A nanobody against an ABM domain protein: mutations at the interface, round by round

The site we are looking at poses a mixed chemical problem. The target is an ABM domain-containing protein from Actinomycetes, and the surface of interest has two characters. Its strands offer a greasy floor: Leu28, Val30, Ile32, Val110, Val113 and Phe115. Its helices bring acids, Asp89, Glu93, Glu105 and Asp106, with the basic Arg104 among them. A binder has to bury oily side chains on the floor and also find partners for those charges, without putting either kind in the wrong place.

Target sequence: MSDIRSQSSAPAEHALAEGMPVPPSGALFVQIKLQARPGRTEAAEQAIEKIITPTRANPDCLEFRVLRYRDDPRAFTLLEHWTSMKATDAHGESDYMADYLATREDNFEVLSVDFIHELQPPIPAP

The binder is a nanobody, a single antibody domain that reaches its target mainly through three loops, CDR1, CDR2 and CDR3. I number it straight along the chain, not by an antibody scheme.

Starting binder sequence: DVQLVESGGGLVQAGGSLRLSCAASGFTFSRVSMYWGRQAPGKGREWVSGISLTGKLTAYASSVKGRFTISRDNAKNTLYLQMNNLKPEDTALYYCVKAINIPGIILREDSELSYWGQGTQVTVSS

This is the structural model for those sequences.
């Protein structure tokens, strides 16, 4: 089985050459697209469900949503909003993330990780 | 405090091999993706290779693919880079890098939150 990350076509490798901007406020929006590996959908769902409550309890977590695709039961998207990039680093090293991270490669293929901006409504003229 | 100590560099003739090691401390090594970067004299930093926290996913810059092998030993908190068939173009200061812990990503070198070692010199004579 080929190693998808070793193919060098992933957007993350191209981002290394150019860097990703940090949001102006230091706050960070992240979208992660995952697909459960064949035969792993139940295990993958159980693993990701366990991190929802403790992640939302993290005071630096402004939003954490785990969403399923209606027409693909193996597909998930995570929408995350953090106070800073450092907050995401600390989150990943936390005890409540340990089991999820140790099994994620067995349970999921990571399809993308995107740093994104929230569009704001136009500010009314004074 | 994050510490990354590289070793194993040196002078080697073209076609030769070296194995770099990086001893890591000050963080939970097994929960973090790692990568190697390098900087040739008078050049910018270049991403070389990355490895996921479990070691199951690896990626390589096209210039080194097939010649370099990244690995890690989570029990020893050590990252490795096996470099074979070395070329004069590989001459550089090689850095061990702790990635920002966004799981499943092999992250870019330019983040303010990335932690870099002091580097180990590799010099390849023709």
């Amino acid at each position: 089985m080929s190693d998808i990350r070793s193919q060098s076509s992933a957007p993350a490798e191209h981002a290394l050459a150019e860097g990703m901007p940090v949001p102006p406020s230091g706050a960070l929006f992240v979208q992660i697209k995952l697909q459960a590996r064949p035969g792993r959908t139940e295990a993958a769902e159980q693993a990701i469900e366990k991190i929802i409550t403790p992640t939302r309890a993290n005071p630096d977590c402004l939003e954490f949503r785990v969403l399923r695709y209606r027409d693909d039961p193996r597909a998930f998207t995570l929408l995350e909003h953090w106070t800073s990039m450092k907050a995401t680093d600390a989150h990943g090293e936390s005890d409540y993330m340990a089991d999820y991270l140790a099994t994620r490669e067995d349970n999921f293929e990571v399809l993308s990780v995107d740093f994104i901006h929230e569009l704001q409504p136009p500010i009314p003229a004074p | 405090d994050v510490q990354l100590v590289e070793s194993g560099g040196g002078l080697v003739q073209a076609g030769g091999s070296l194995r770099l090691s990086c001893a890591a401390s000050g963080f939970t090594f097994s929960r973090v993706s790692m990568y190697w970067g390098r900087q040739a004299p008078g050049k910018g930093r270049e991403w070389v290779s990355g490895i996921s926290l479990t070691g199951k996913l690896t990626a390589y810059a096209s210039s080194v693919k097939g010649r370099f092998t990244i690995s890690r030993d989570n029990a020893k908190n050590t990252l490795y880079l096996q470099m074979n068939n070395l070329k004069p173009e590989d001459t550089a200061l090689y850095y061990c890098v702790k990635a920002i812990n966004i799981p499943g990503i092999i992250l870019r070198e330019d983040s303010e939150l990335s932690y870099w070692g002091q580097g180990t010199q590799v010099t390849v004579s023709s």

Nobody has measured binding for any of these variants; the structures and the verdicts alike are computed predictions. In each round, mutations are made on the best design so far, which I call the reference. The starting binder is the first reference, and its placement on the target is too uncertain to read contacts from.

The first round is K98Y + L113V, both in CDR3. Lys98 is a long, positively charged side chain and Leu113 a greasy one, and we cannot say what either touches. With this pair, the binder likely ranks below the reference, which stays as it is. The new model is no easier to place, so contacts explain nothing. One inference is that losing a positive charge hurts near so many target acids.

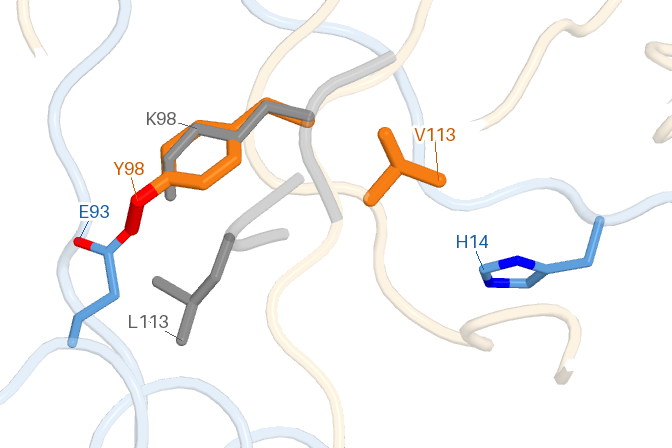
Close-up of K98Y + L113V with the target's His14 and Glu93, the old binder laid onto the new pose; old side chains are gray, new ones orange and target residues blue. These views use one predicted model apiece and draw its polar contacts as dashes; the discussion ignores those that don't recur across predictions.

Next comes L57K + N101L, one mutation in CDR2 and one in CDR3. Leu57 is oily and Asn101 polar, so this round swaps the character of both, again with no dependable contacts beforehand. The prediction is an interface neither stronger nor weaker, and the reference is unchanged. The placement remains unclear, and the contacts cannot tell us whether two effects cancel or neither matters.

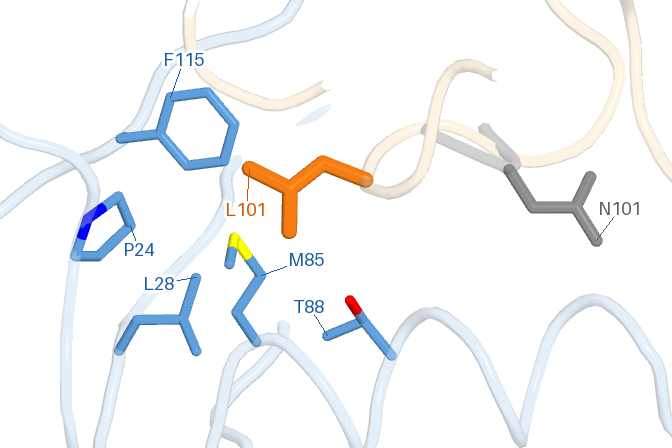
Close-up of N101L with the target's Pro24, Leu28, Met85, Thr88 and Phe115, the old binder laid onto the new pose.

The third round is R31L + K98N. Arg31 sits in CDR1, Lys98 in CDR3, and both are positively charged; their partners, if any, are not resolved. The model classes the double mutant as affinity-reducing, so we keep the reference. There is still no reliable pose. The likely reason is simple charge: two positive side chains are gone from a binder facing an acidic helix.

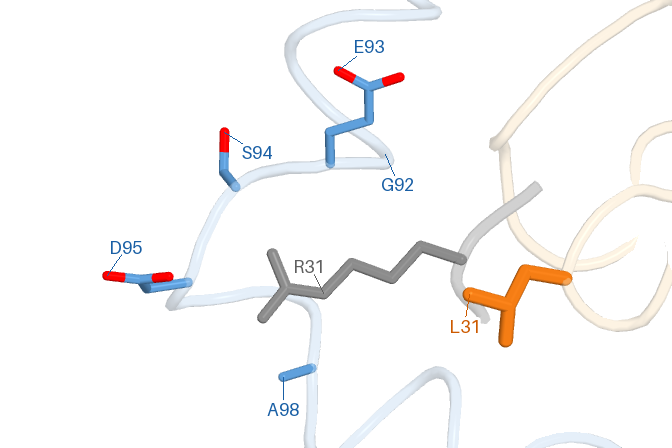
Close-up of R31L with the target's Gly92, Glu93, Ser94, Asp95 and Ala98.

Now R31P + L57M. Arginine gives way to a rigid, uncharged proline in CDR1, while CDR2 trades one oily side chain for another. The old contacts are unknown. The complex is predicted to be looser than with the reference, which carries on unchanged. The new contacts are equally uncertain. Since Leu57 to methionine is the milder change, the lost arginine charge is the likelier culprit, but the two were not tested apart.

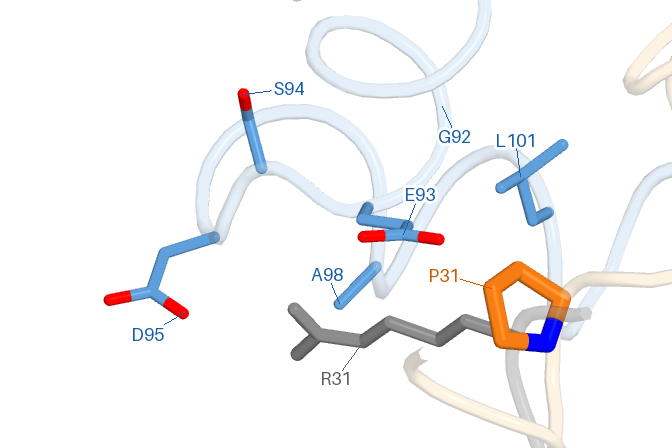
Close-up of R31P with the target's Gly92, Glu93, Ser94, Asp95, Ala98 and Leu101.

The next pair is R31S + L113F. Serine is short and polar where arginine was long and charged; phenylalanine is a bulkier oily group than the leucine it replaces in CDR3. Neither old residue has a trustworthy contact. This variant is expected to be an affinity-reducing change, and the reference stands. With no clear pose afterward either, the lost charge at position 31 is again a reasonable guess, though the added bulk at 113 could contribute.

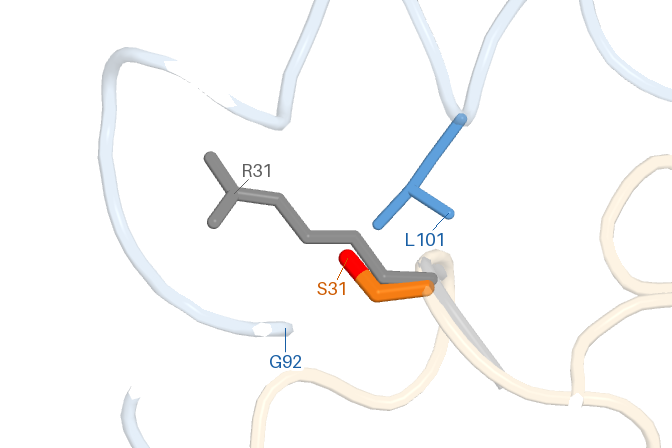
Close-up of R31S with the target's Gly92 and Leu101, the old binder laid onto the new pose.

We move to CDR2 with S52R + L57I. Ser52 is small and polar and becomes a large, charged arginine; Leu57 becomes isoleucine, equally oily but differently shaped. What they touched before is not defined. The modelled interface becomes weaker, and the reference is kept. The new side chains cannot be placed confidently. A large residue where a small one sat may simply fit badly, and that is as far as the evidence goes.

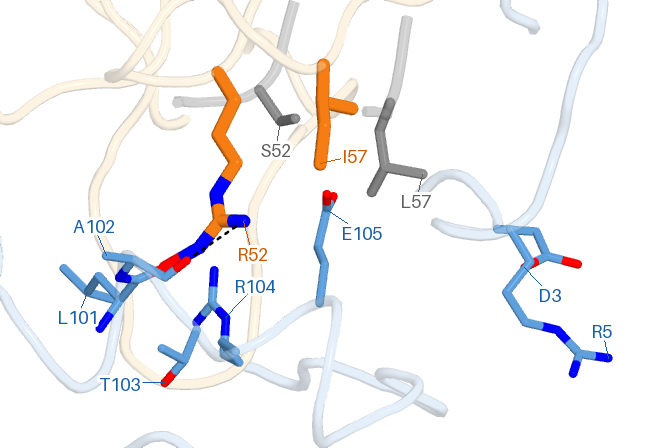
Close-up of S52R + L57I with the target's Asp3, Arg5, Leu101, Ala102, Thr103, Arg104 and Glu105.

Then R31S + L57D: a positive charge leaves CDR1 and a negative one enters CDR2, where an oily leucine was. Contacts for the old pair remain unresolved. The binder likely ranks below the reference, so nothing is carried forward. The pose is no clearer than before. Both mutations make the binder more negative, and repulsion from the target's acids is a plausible cause.

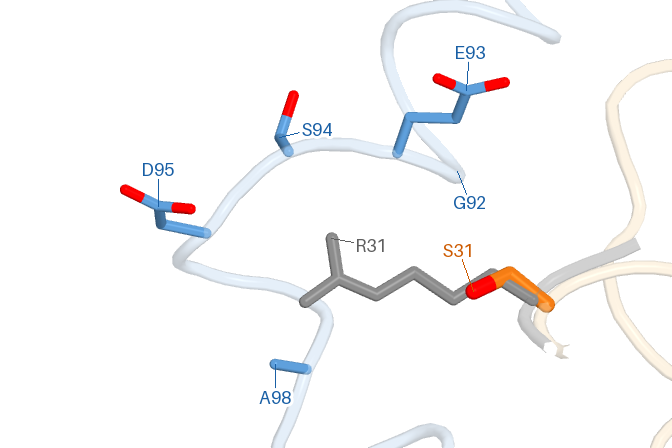
Close-up of R31S with the target's Gly92, Glu93, Ser94, Asp95 and Ala98.

The next round is T28L + V32Y, both in CDR1. Thr28 is small and polar, Val32 small and oily, and neither has a contact we can name. The prediction is strongly affinity-enhancing, a large step, and this double mutant becomes the new reference. Now a confident pose appears. Leu28 packs against the target's Glu93; Tyr32 lies against Asp89 and Glu93 and hydrogen-bonds to Glu93. A likely reason is that tyrosine offers both an aromatic surface and a polar hydroxyl, where valine offers neither. Leucine's share is not separated out.

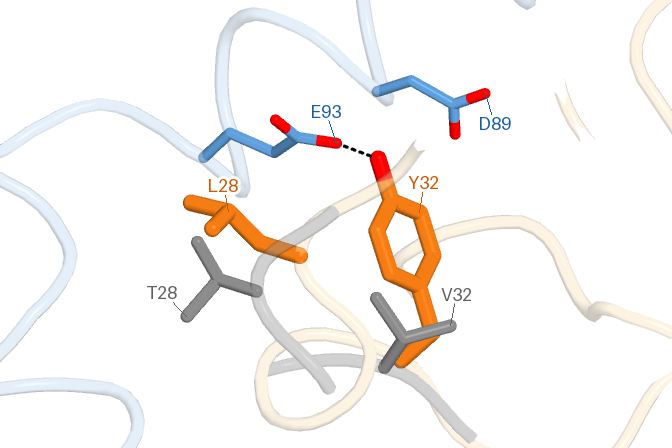
Close-up of T28L + V32Y with the target's Asp89 and Glu93.

With a pose in hand, we can read what is being replaced. The round is R31M + Y32G. In the reference, the Arg31 side chain hydrogen-bonds to the backbone of the target's Gly92, Glu93 and Ser94 and packs on Glu93 and Ala98, next to the Tyr32 contacts just described. The double mutant is predicted to be far looser, and the reference stays. Neither new residue has a dependable contact, because the confident pose itself is gone. Methionine cannot supply arginine's charge and hydrogen bonds, and glycine has no side chain at all, so the loss makes chemical sense.

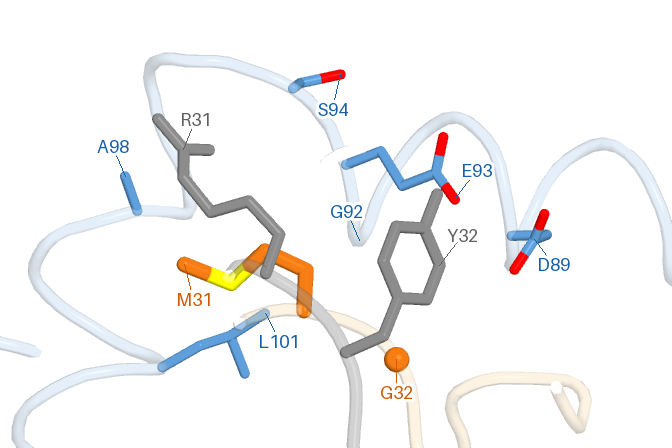
Close-up of R31M + Y32G with the target's Asp89, Gly92, Glu93, Ser94, Ala98 and Leu101.

Next, K56R + K98Y. Lys56 in CDR2 forms a salt bridge with the target's Asp106, and Lys98 in CDR3 forms one with Asp89. The model calls this pair heavily affinity-reducing; the reference is retained. Arg56 keeps its salt bridge with Asp106, but Tyr98 finds no lasting partner. The pose shifts, Tyr32 stops packing on Asp89, and Ile100 leaves Phe115. The probable reason is the missing charge pair at Asp89, since tyrosine carries no positive charge.

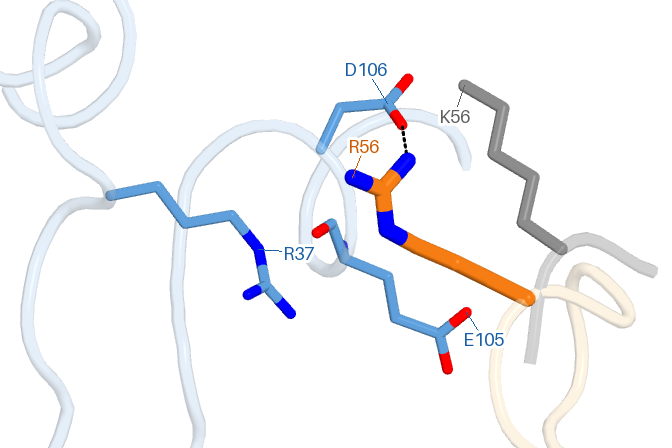
Close-up of K56R with the target's Arg37, Glu105 and Asp106.

Now L57T + I100P. Leu57 packs its oily side chain on the target's Glu105, while Ile100 in CDR3 packs on Met85 and Phe115. With these mutations, the binder likely ranks above the reference, and both are carried forward. Thr57 makes two hydrogen bonds to Glu105, one through its backbone and one through its side chain. Pro100 keeps Met85 but gives up Phe115, which Ile105 now covers as the pose shifts. Asn101 also comes to rest on Asp89, and Ile102 trades Val113 for Met85. A polar threonine plausibly suits an acid better than leucine does, though proline may share the credit.

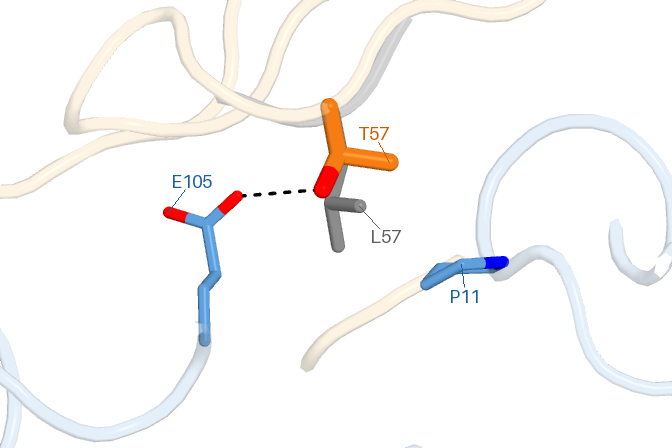
Close-up of L57T with the target's Pro11 and Glu105, the old binder laid onto the new pose.

The next mutations are P103G + E112F, both in CDR3. Pro103 packs on the target's Ile32 and Arg104; Glu112 makes only a glancing contact with Lys86. The interface is predicted to become stronger, so this is the new reference. Gly103 makes a backbone hydrogen bond to Arg104, and Phe112 packs on Gln7, Leu16 and Phe115. The loop shifts: Ile105 gains Ile32, Arg104 and Val110 but loses Phe115, while Asn101 no longer packs on Asp89, nor Ile102 on Met85. An aromatic ring probably suits the oily Leu16 and Phe115 better than a charged glutamate, but the two mutations are not separated.

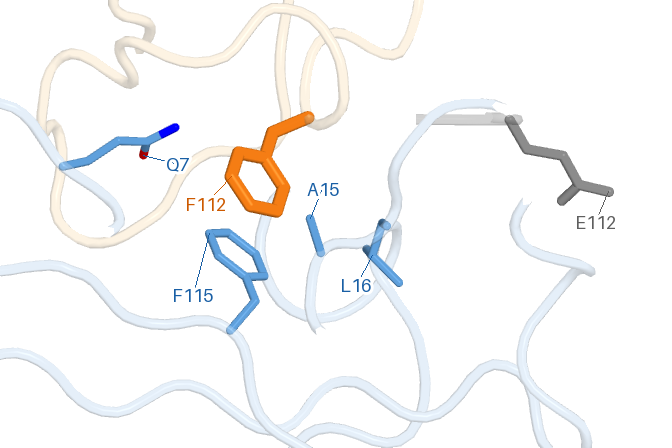
Close-up of E112F with the target's Gln7, Ala15, Leu16 and Phe115, the old binder laid onto the new pose.

We stay in CDR3 for N101R + D110A. Asn101 hydrogen-bonds to Asp89 through its backbone, and Asp110 has no stable contact. The complex is likely no different in strength from the reference, which is unchanged. Arg101 keeps the backbone bond, adds a side-chain hydrogen bond to the backbone of Thr88, and packs on Asp89 and Gly92. But it also sits near the target's Arg104, a like charge, and in the shifted pose Lys98 loses its salt bridge with Asp89. Gains and losses seem to offset each other.

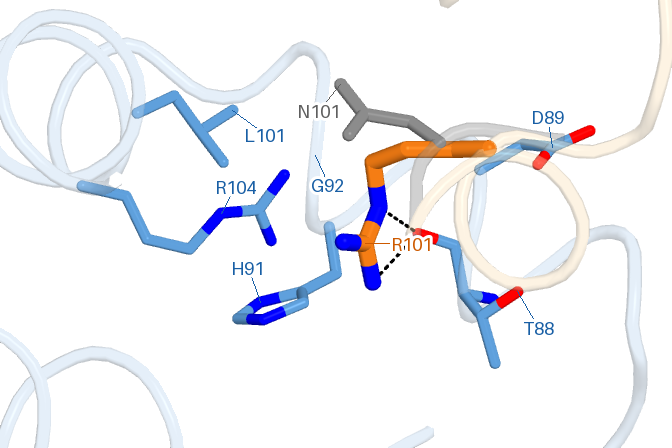
Close-up of N101R with the target's Thr88, Asp89, His91, Gly92, Leu101 and Arg104.

N101R returns, this time with R108E. Asn101 has the same backbone bond to Asp89, and Arg108 only grazes the target's Arg5. This combination is classed as affinity-reducing, and the reference holds. Arg101 looks busy: a salt bridge with Glu80, a hydrogen bond to the backbone of Thr88, packing on Thr88, His91 and Gly92, and the old backbone bond. Glu108 just brushes Val113. Meanwhile Ile102 leaves Thr88, Ile105 leaves Ile32, and Gly103 loses its bond to Arg104. Those losses may outweigh the new contacts, but the contacts alone don't settle it.

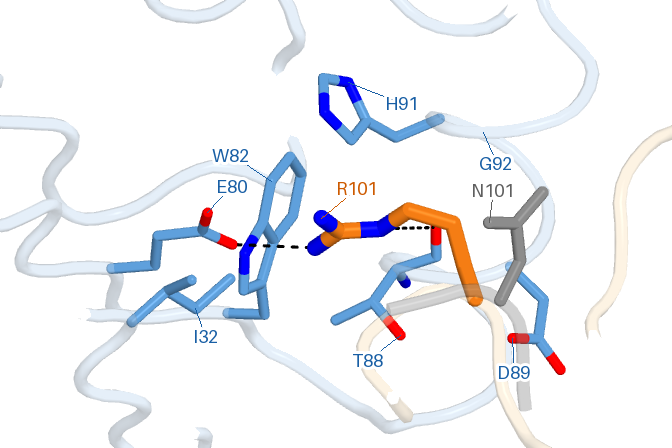
Close-up of N101R with the target's Ile32, Glu80, Trp82, Thr88, Asp89, His91 and Gly92.

Next, I102S + I106M. Ile102 packs on the target's Val30, Thr88 and Phe115, while Ile106 has no stable contact. The modelled binder ranks below the reference, which we keep. Ser102 turns to Asp89, bonding through both backbone and side chain, and packs there and on Gly92. Met106 still finds nothing steady. Lys98 loses its salt bridge with Asp89, and Pro100 its packing on Met85. The likely reason is that small, polar serine cannot replace isoleucine on the greasy floor.

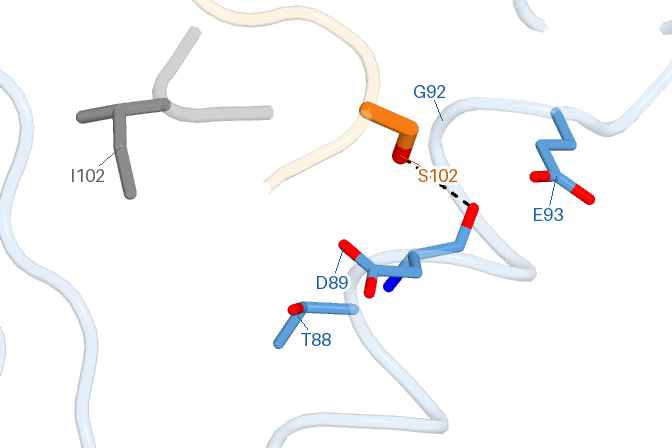
Close-up of I102S with the target's Thr88, Asp89, Gly92 and Glu93, the old binder laid onto the new pose.

The last round is Y32L + L53W. Tyr32 packs on Asp89 and Glu93 and hydrogen-bonds to Glu93; Leu53 in CDR2 packs on the target's Leu101. The double mutant is predicted to bind far more weakly, so the reference stands. Leu32 only skims Asp89. Trp53 actually gains contact, packing on Leu101 and Ala102 and hydrogen-bonding to the backbone of Leu101. The lost tyrosine, with its ring and hydroxyl, is the more likely cause, although tryptophan's bulk cannot be ruled out.

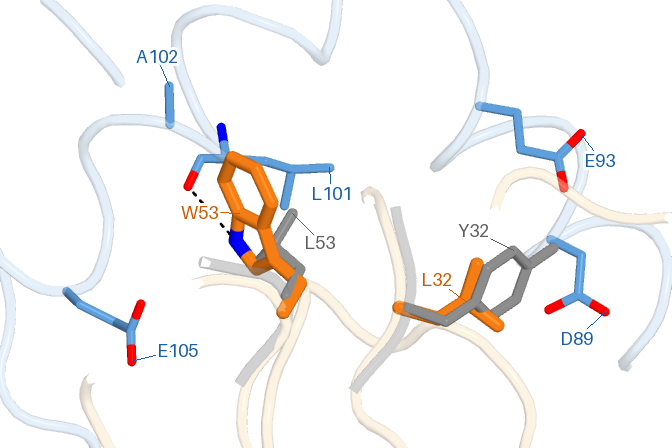
Close-up of Y32L + L53W with the target's Asp89, Glu93, Leu101, Ala102 and Glu105.

So the overall best is the design carrying T28L, V32Y, L57T, I100P, P103G and E112F, predicted to be far stronger than the starting binder.

Final binder sequence: DVQLVESGGGLVQAGGSLRLSCAASGFLFSRYSMYWGRQAPGKGREWVSGISLTGKTTAYASSVKGRFTISRDNAKNTLYLQMNNLKPEDTALYYCVKAPNIGGIILREDSFLSYWGQGTQVTVSS

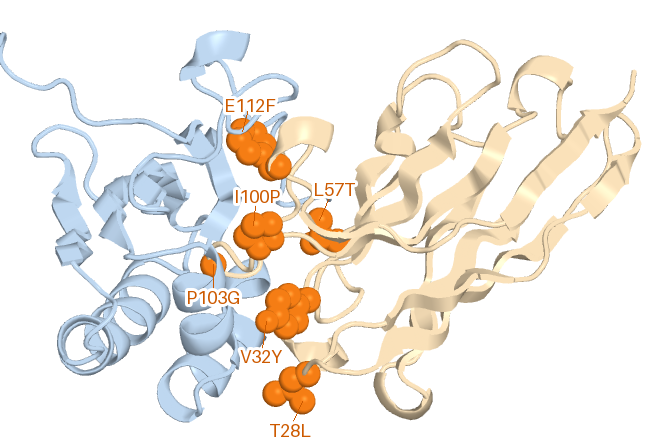
The whole final complex, target in pale blue and binder in pale orange, with the side chains that differ from the start as orange spheres.

What does this target want from a binder? Every round changed two residues, so these lessons are what the predictions favor, not isolated effects. In CDR1, they favor arginine at 31, reaching the backbone of Gly92, Glu93 and Ser94; every replacement tried came in a losing pair. They favor tyrosine at 32, for Asp89 and Glu93, where glycine and leucine both came with large losses. Leucine at 28 adds packing on Glu93.

In CDR2, keep a positive charge at 56 for Asp106; arginine preserves that salt bridge, though its round lost overall. Threonine at 57 suits Glu105, and Ser52 and Thr54 hydrogen-bond to the same acid. Avoid an acid at 57, and be wary of a large residue at 52.

In CDR3, keep lysine at 98 for Asp89; tyrosine and asparagine there appeared only in losing pairs. Put oily side chains at 102, 105 and 112 over the strand floor and Leu16, and avoid a small polar residue at 102. Proline at 100 and glycine at 103 belong to the best design, though their own contributions remain open. Position 101 seems tolerant, since its backbone makes the key bond, but an arginine there brings new contacts without a predicted gain. In short, the predictions favor positive or hydrogen-bonding groups for the acids, grease for the floor, and caution about any mutation that shifts the CDR3 loop.